# Mutating a minibinder against a bacterial glutaredoxin

The target is a glutaredoxin from Gammaproteobacteria, one of a family of small thiol-disulfide oxidoreductases. Its binding site combines loops with neighbouring helices and is largely hydrophobic.

Target sequence: MTGSAKVTVYTSAFCPYCIWAKRLLAEKPNIELNEIRIDQEPAQADIMVERSGGRMTVPQIFIGELHIGGYDDMAALDRDGRLDPILKESAEADG

Starting binder, 63 residues: SPPKHGEGAFQFLRALRDGDTEEAERWAKRMLKEFGEEIRDDYDKMMRAVEKKKKELAKKKLQ

Co-folded model of the target and the binder:
């Protein structure tokens, strides 16, 4: 392993699915987690909406520059065995 | 249709910022109904934030 996968999660206060997303990611090795709290940094809410193509929900998850989606999207990838390869590829490139 | 996961927190914060305390209350109550007692502490914090906003708005009306 040459590096860590850089994972950005936009979260907020009062967000149960944000907690679930962080729990799932905490089970994965070699992750550099960057949490962006839109309740603490309101300008970041606008950036999240732009980066996600208009999604007005939290959480929003990015692995490198790849938009994964919300918790349901990430959980589906994980159930299908597709999340770990995405994380590995990100860690090998420039995460 | 797509699930509403994560919409409640976003919409609550937006409503609160905009001074629409009734809408903020509706979102907080909807979230409690959806997620149950596991978010009771968050719900209590949300309702305290709504009450604080109501007091701020009432003070501005006196000016």
């Amino acid at each position: 392993m040459t590096g860590s996968a850089k994972v950005t999660v936009y979260t907020s206060a009062f967000c149960p699915y944000c907690i679930w997303a962080k729990r799932l990611l905490a089970e994965k090795p070699n992750i550099e987690l960057n949490e962006i709290r839109i309740d603490q940094e309101p300008a970041q809410a606008d950036i999240m909406v732009e980066r996600s193509g208009g999604r007005m929900t939290v959480p929003q998850i990015f692995i490198g520059e790849l938009h994964i989606g919300g918790y349901d999207d990430m959980a589906a990838l994980d159930r299908d065995g597709r999340l770990d390869p995405i994380l590995k590829e990100s860690a090998e490139a420039d995460g | 249709s797509p699930p509403k996961h994560g919409e409640g927190a976003f919409q609550f914060l937006r409503a609160l910022r905009d001074g629409d305390t009734e809408e903020a209350e509706r979102w907080a109550k909807r979230m409690l109904k959806e997620f149950g007692e596991e978010i009771r502490d968050d719900y209590d914090k949300m309702m305290r934030a709504v009450e604080k906003k109501k007091k701020e708005l009432a003070k501005k009306k006196l000016q």

The binder's N-terminal loop supplies hydrogen bonds, from H5 to target Y17 and D72 and from the G6 backbone to that of target V58. On helix 1, binder F10 sits among target I38, M48, V49 and M56, while side chains from all three binder helices cover target F14, C15, P16 and Y17.

All structures and effects described here are computed, not measured by experiment. Each variant is made from, and compared with, the baseline, meaning the best design so far.

## P3A+F35P+M46T

Relative to the baseline, P3A+F35P+M46T is predicted to bind worse. Binder P3 only grazes target D72, but F35 lies against target P16 and Y17, and M46 against target F14. The variant has no reliable pose. Proline may disrupt helix 2, although its effect cannot be separated from the others.

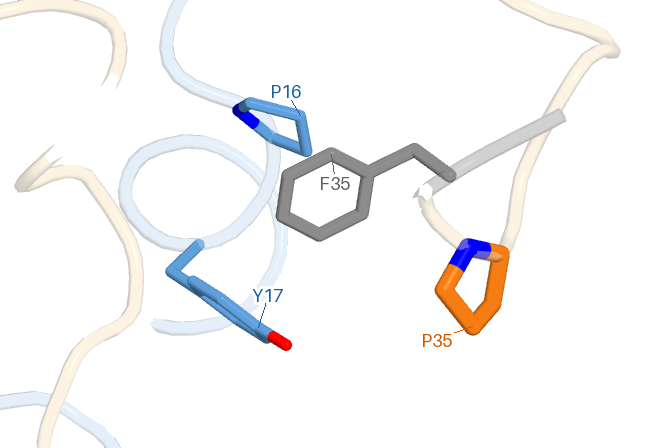
F35P laid onto the baseline pose near target P16 and Y17, with the old side chain gray, the new one orange and target residues blue. Each close-up shows one of several predicted models, with close polar atoms joined by dashes; the discussion ignores those that don't recur across predictions.

## H5Y+G6Y+D42Y

For H5Y+G6Y+D42Y, the predicted outcome is a loss of affinity. Tyrosines replace the binder's hydrogen-bonding loop residues and its D42, which meets target F14 from helix 3. No dependable complex emerges. The rings could crowd the loop, but no single mutation can be blamed.

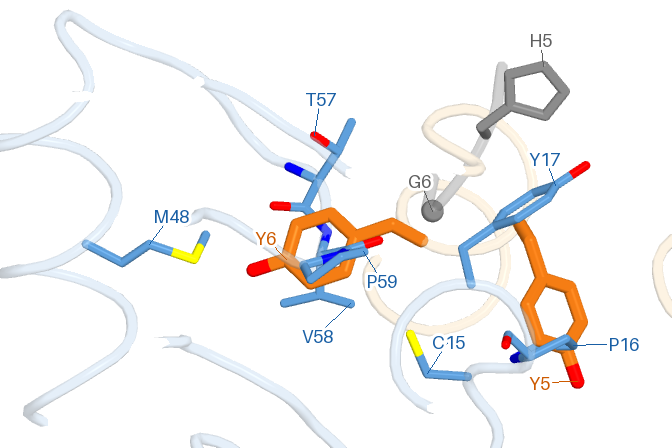
G6Y and H5Y laid onto the baseline pose, with target residues including Y17, T57 and V58.

## F10L

On this prediction, F10L would make binding weaker. With leucine facing the pocket of target I38, M48, V49 and M56, the binder can no longer be placed with confidence. Leucine is hydrophobic too, so the ring's size and flat shape probably matter.

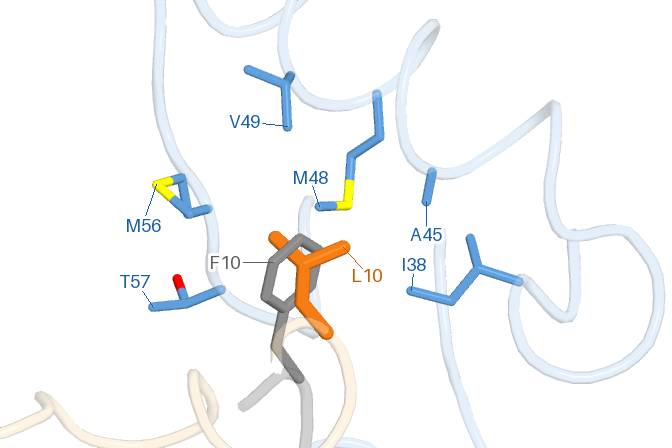
F10L among target I38, M48, V49 and M56.

## A49L

With A49L, modelled target engagement improves on the baseline. Binder A49, on helix 3, makes no consistent contact, whereas leucine reaches target F14. Covering more of that ring apparently outweighs the loss of the hydrogen bond from binder H5 to target Y17. A49L is carried forward.

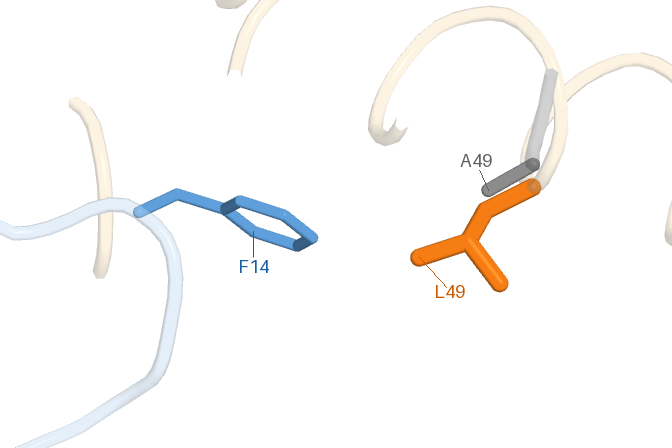
A49L beside target F14.

## E38M

Compared with the baseline, E38M is expected to bind better. The glutamate on helix 3 has no steady partner on the target, but methionine settles against target P16 and W20, nonpolar rings that should suit a flexible, uncharged chain. Binder I39 also recovers its starting contact with target P16. E38M joins the baseline.

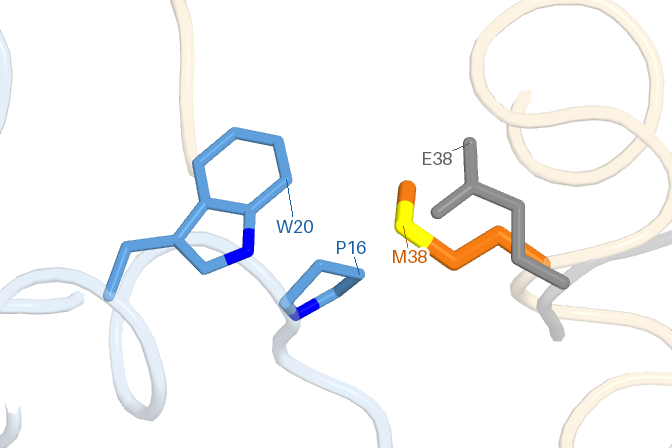
E38M beside target P16 and W20.

## F10M

The prediction for F10M is a large loss of affinity. The ring that fills the pocket around target I38 and M56 is gone, and no trustworthy pose remains. Methionine, like leucine, seems a poor substitute for a rigid aromatic group here.

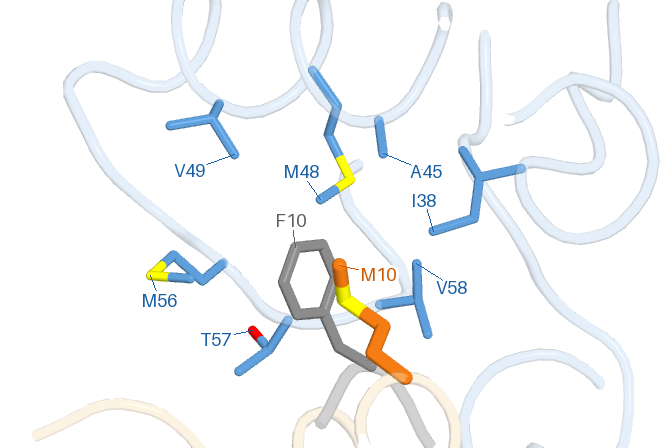
F10M among target I38, M48, V49 and M56.

## D42Y

As modelled, D42Y would leave binding about the same. Tyrosine keeps the aspartate's contact with target F14 and adds target P16, while binder F35 picks up target W20. The contacts do not explain why this brings no benefit. The baseline keeps aspartate.

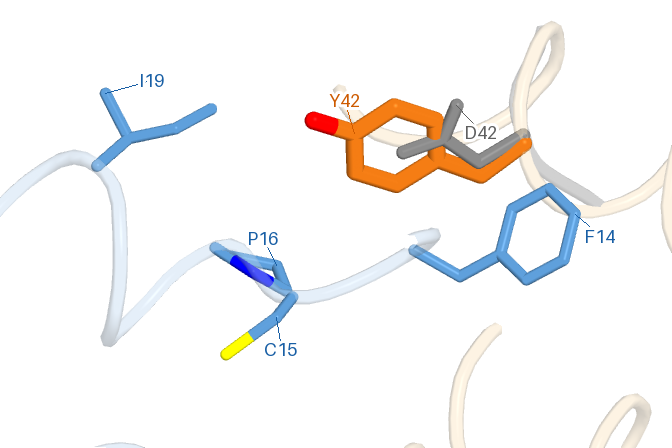
D42Y near target F14, C15, P16 and I19.

## F10L on the A49L+E38M background

Here F10L leaves computed target engagement far below the baseline. Replacing the ring that lies among target I38, M48, V49 and M56 again makes the pose uncertain. The added packing from helix 3 apparently cannot compensate.

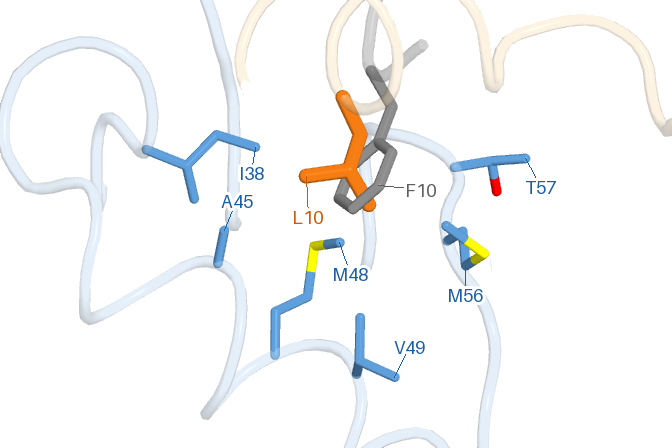
F10L with target I38, A45, M48, V49, M56 and T57.

## F12N+L13H+M38F

Against the baseline, F12N+L13H+M38F is predicted to bind far worse. Beforehand, binder F12 touches target F14, L13 touches target D39, and M38 covers target P16 and W20. Afterwards there is no credible placement. Making helix 1 more polar may be costly, but the bulkier residue 38 could also contribute.

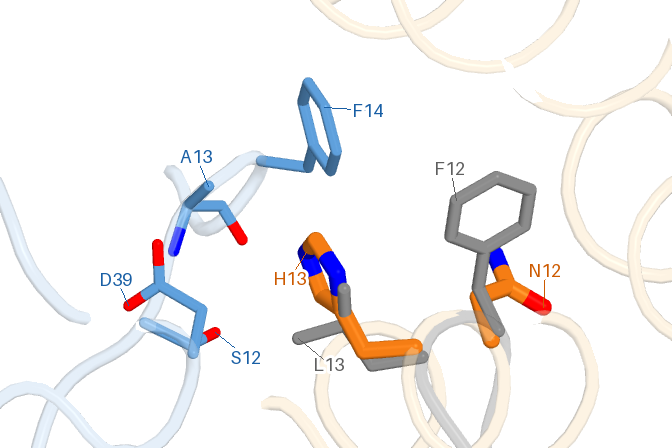
L13H and F12N laid onto the baseline pose near target S12, A13, F14 and D39.

## A9P

For A9P, the computed outcome is a gain of affinity. Alanine touches only target C15, while proline also reaches target F14 and V58. Its compact ring seems to fill the space between them, and proline is often tolerated near the start of a helix, as here in helix 1. A9P is kept.

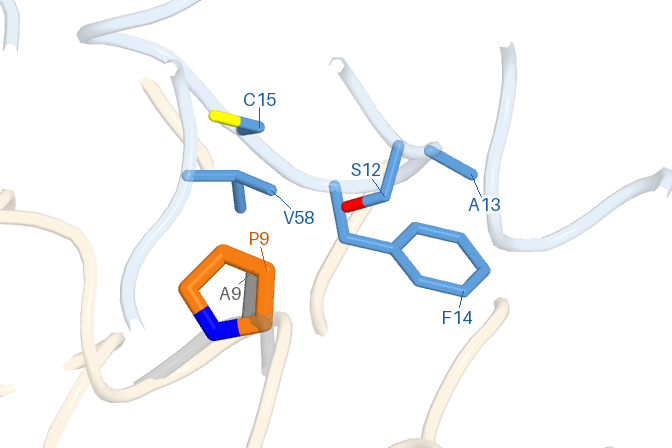
A9P beside target F14, C15 and V58.

## L13S

By this prediction, L13S would make binding much weaker. Serine still touches target D39, and binder F10 gains target A45, T57 and V58. However, binder H5 loses its packing against target D72, I39 leaves target P16, and a baseline hydrogen bond from binder E34 to target Y17 disappears. The smaller side chain may let the binder shift unfavorably.

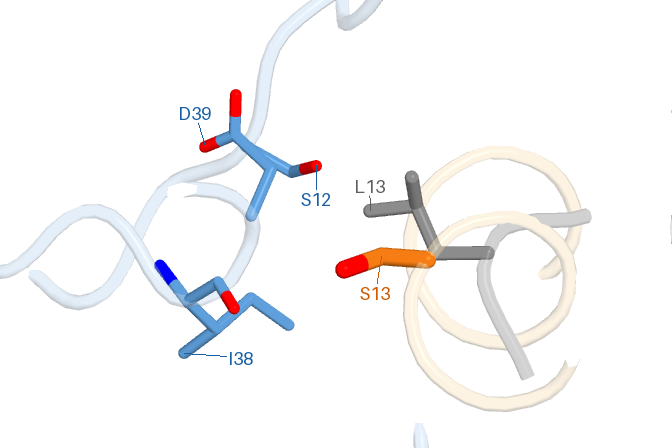
L13S near target S12, I38 and D39.

## K4R+R14Y+M31Y

Predicted target engagement for K4R+R14Y+M31Y is greatly reduced from the baseline. Binder K4 and R14 only brush target T57 and M56, respectively, while binder M31 on helix 2 rests against target F14. A tyrosine there might crowd that ring, but with combined mutations and no reliable pose, the cause stays open.

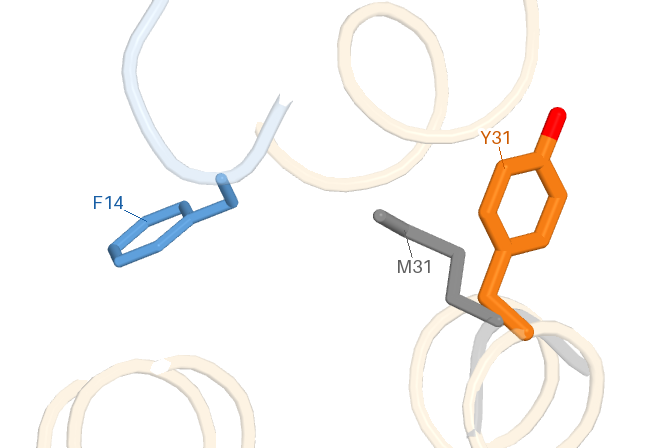
M31Y laid onto the baseline pose beside target F14.

## F35Y

Relative to the baseline, F35Y is expected to bind worse. Either ring lies against target P16 and Y17, but with tyrosine the neighbouring binder E34 loses its hydrogen bond to target Y17. The added hydroxyl may disturb that arrangement or be costly to bury.

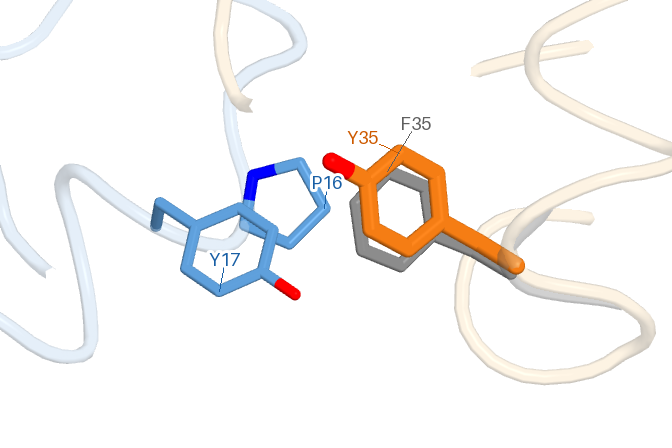
F35Y beside target P16 and Y17.

## K61A

The predicted outcome of K61A is essentially no change in affinity. Neither lysine nor alanine makes a lasting target contact from this far end of helix 3, which fits the result. Lysine stays.

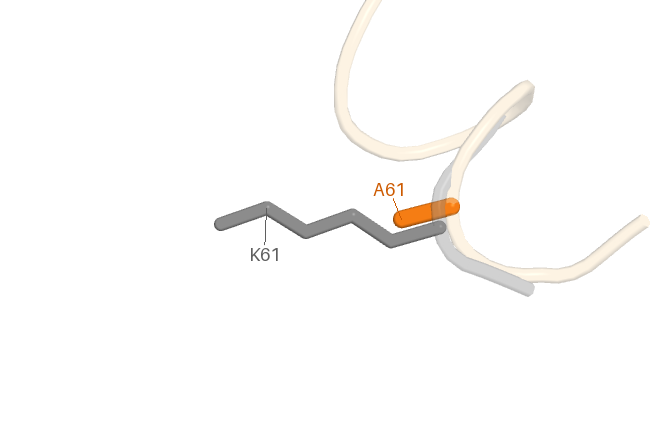
K61A, with no target residue close enough to be drawn.

## L13F+D18E+K52E

On this calculation, L13F+D18E+K52E would make binding stronger. Phenylalanine keeps leucine's contact with target D39 and extends to target A13 and F14, while binder R17 gains target P42. Binder positions 18 and 52 have no steady target contact before or after. The broader ring is a plausible explanation, but no variant isolates it. All three mutations are carried forward.

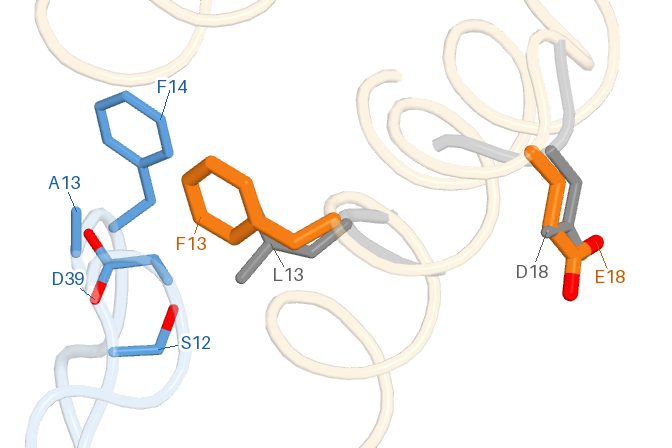
L13F and D18E with target S12, A13, F14 and D39.

## G6S+F12R+E34S

With G6S+F12R+E34S, modelled target engagement falls far below the baseline. The mutations affect binder G6, with its backbone bond to target V58, F12, which lies on target F14, and E34, which hydrogen-bonds to target Y17. No convincing pose results. Loop strain, a charge beside a nonpolar patch or a lost hydrogen bond could each contribute.

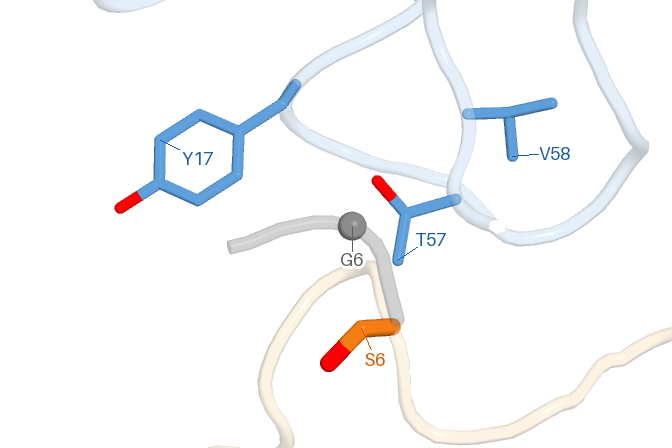
G6S near target Y17, T57 and V58.

## D42P

Compared with the baseline, D42P is predicted to bind worse. Aspartate rests against target F14, which proline only skims. Binder I39 also loses target P16, although binder F13 gains target S12. Since tyrosine is tolerated here, distortion of helix 3 is a likelier cause than the missing charge.

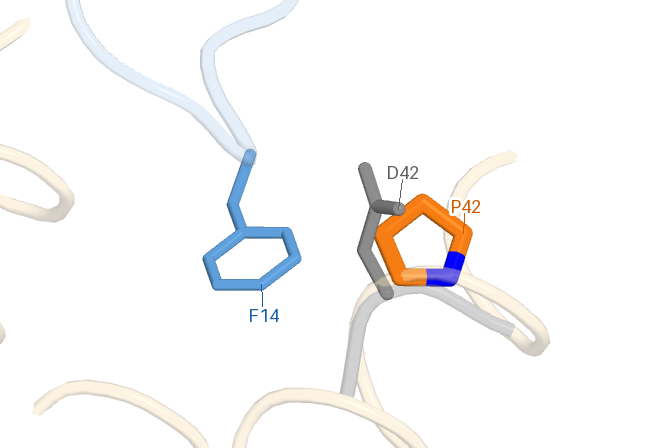
D42P beside target F14.

## K61A after L13F+D18E+K52E

For K61A on this background, predicted affinity is again about unchanged. Binder position 61 still has no regular contact with the target in either form, and the mutation is not adopted.

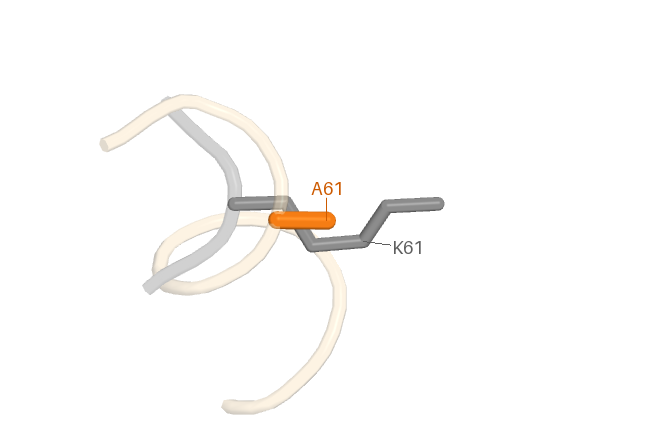
K61A, again with no target residue near enough to show.

## K45R

As computed, K45R would make little difference to binding. Both side chains lie against target F14 from helix 3, and both are long and positively charged, so they probably do the same job. The baseline keeps lysine.

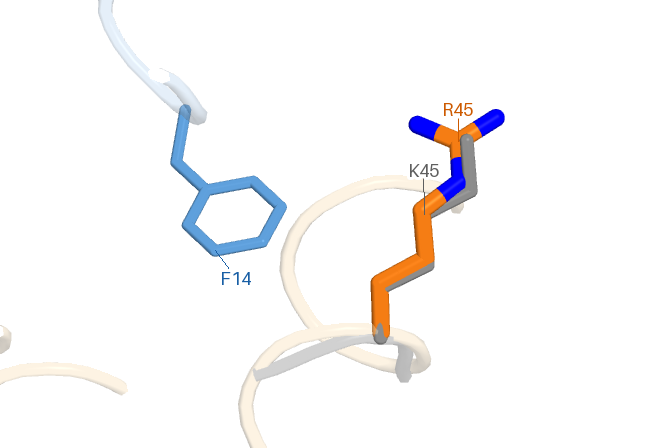
K45R beside target F14.

## The final design

The best design overall carries A9P+L13F+D18E+E38M+A49L+K52E. It is predicted to bind far better than the starting binder, and its interface is modelled with confidence.

Final sequence: SPPKHGEGPFQFFRALREGDTEEAERWAKRMLKEFGEMIRDDYDKMMRLVEEKKKELAKKKLQ

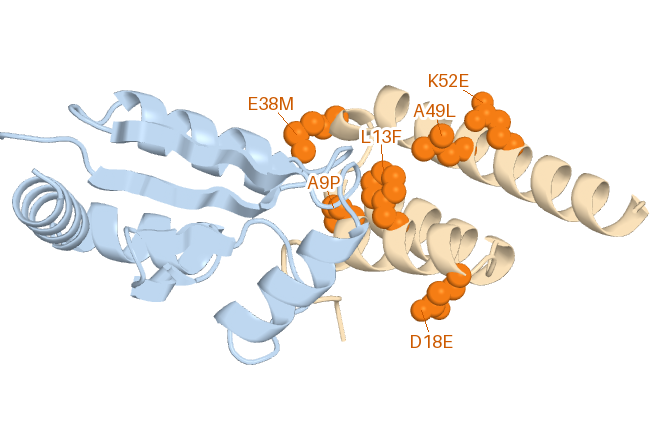
The whole final complex, with the target pale blue, the binder pale orange and the side chains that differ from the start as orange spheres.

## What this target wants from a binder

The predictions favor phenylalanine at binder position 10, seated among target I38, M48, V49 and M56. Neither leucine nor methionine replaces it.

They also favor close, mostly nonpolar packing around target F14, which ends up surrounded by binder P9, F12, F13, M31, D42, K45, M46 and L49. Proline at 9 and leucine at 49 each help as single mutations. Binder position 13 appears to need a large hydrophobic side chain, since serine fares badly and phenylalanine belongs to an improved variant. Extra contact is not always rewarded, as D42Y shows.

The adjoining patch of target P16, Y17 and W20 is best served by methionine at binder position 38 and phenylalanine at 35, with I39 alongside. The final model also has hydrogen bonds from binder H5 to target Y17 and D72, from binder E34 to target Y17, and between the backbones of binder G6 and target V58. These look worth preserving, although those binder residues are only ever mutated in combination.

The predictions argue against a hydroxyl on binder F35 and against proline at 42, within helix 3. Less certainly, they disfavor polar replacements for binder F12 and anything larger than glycine at position 6. K45R and K61A offer no predicted advantage.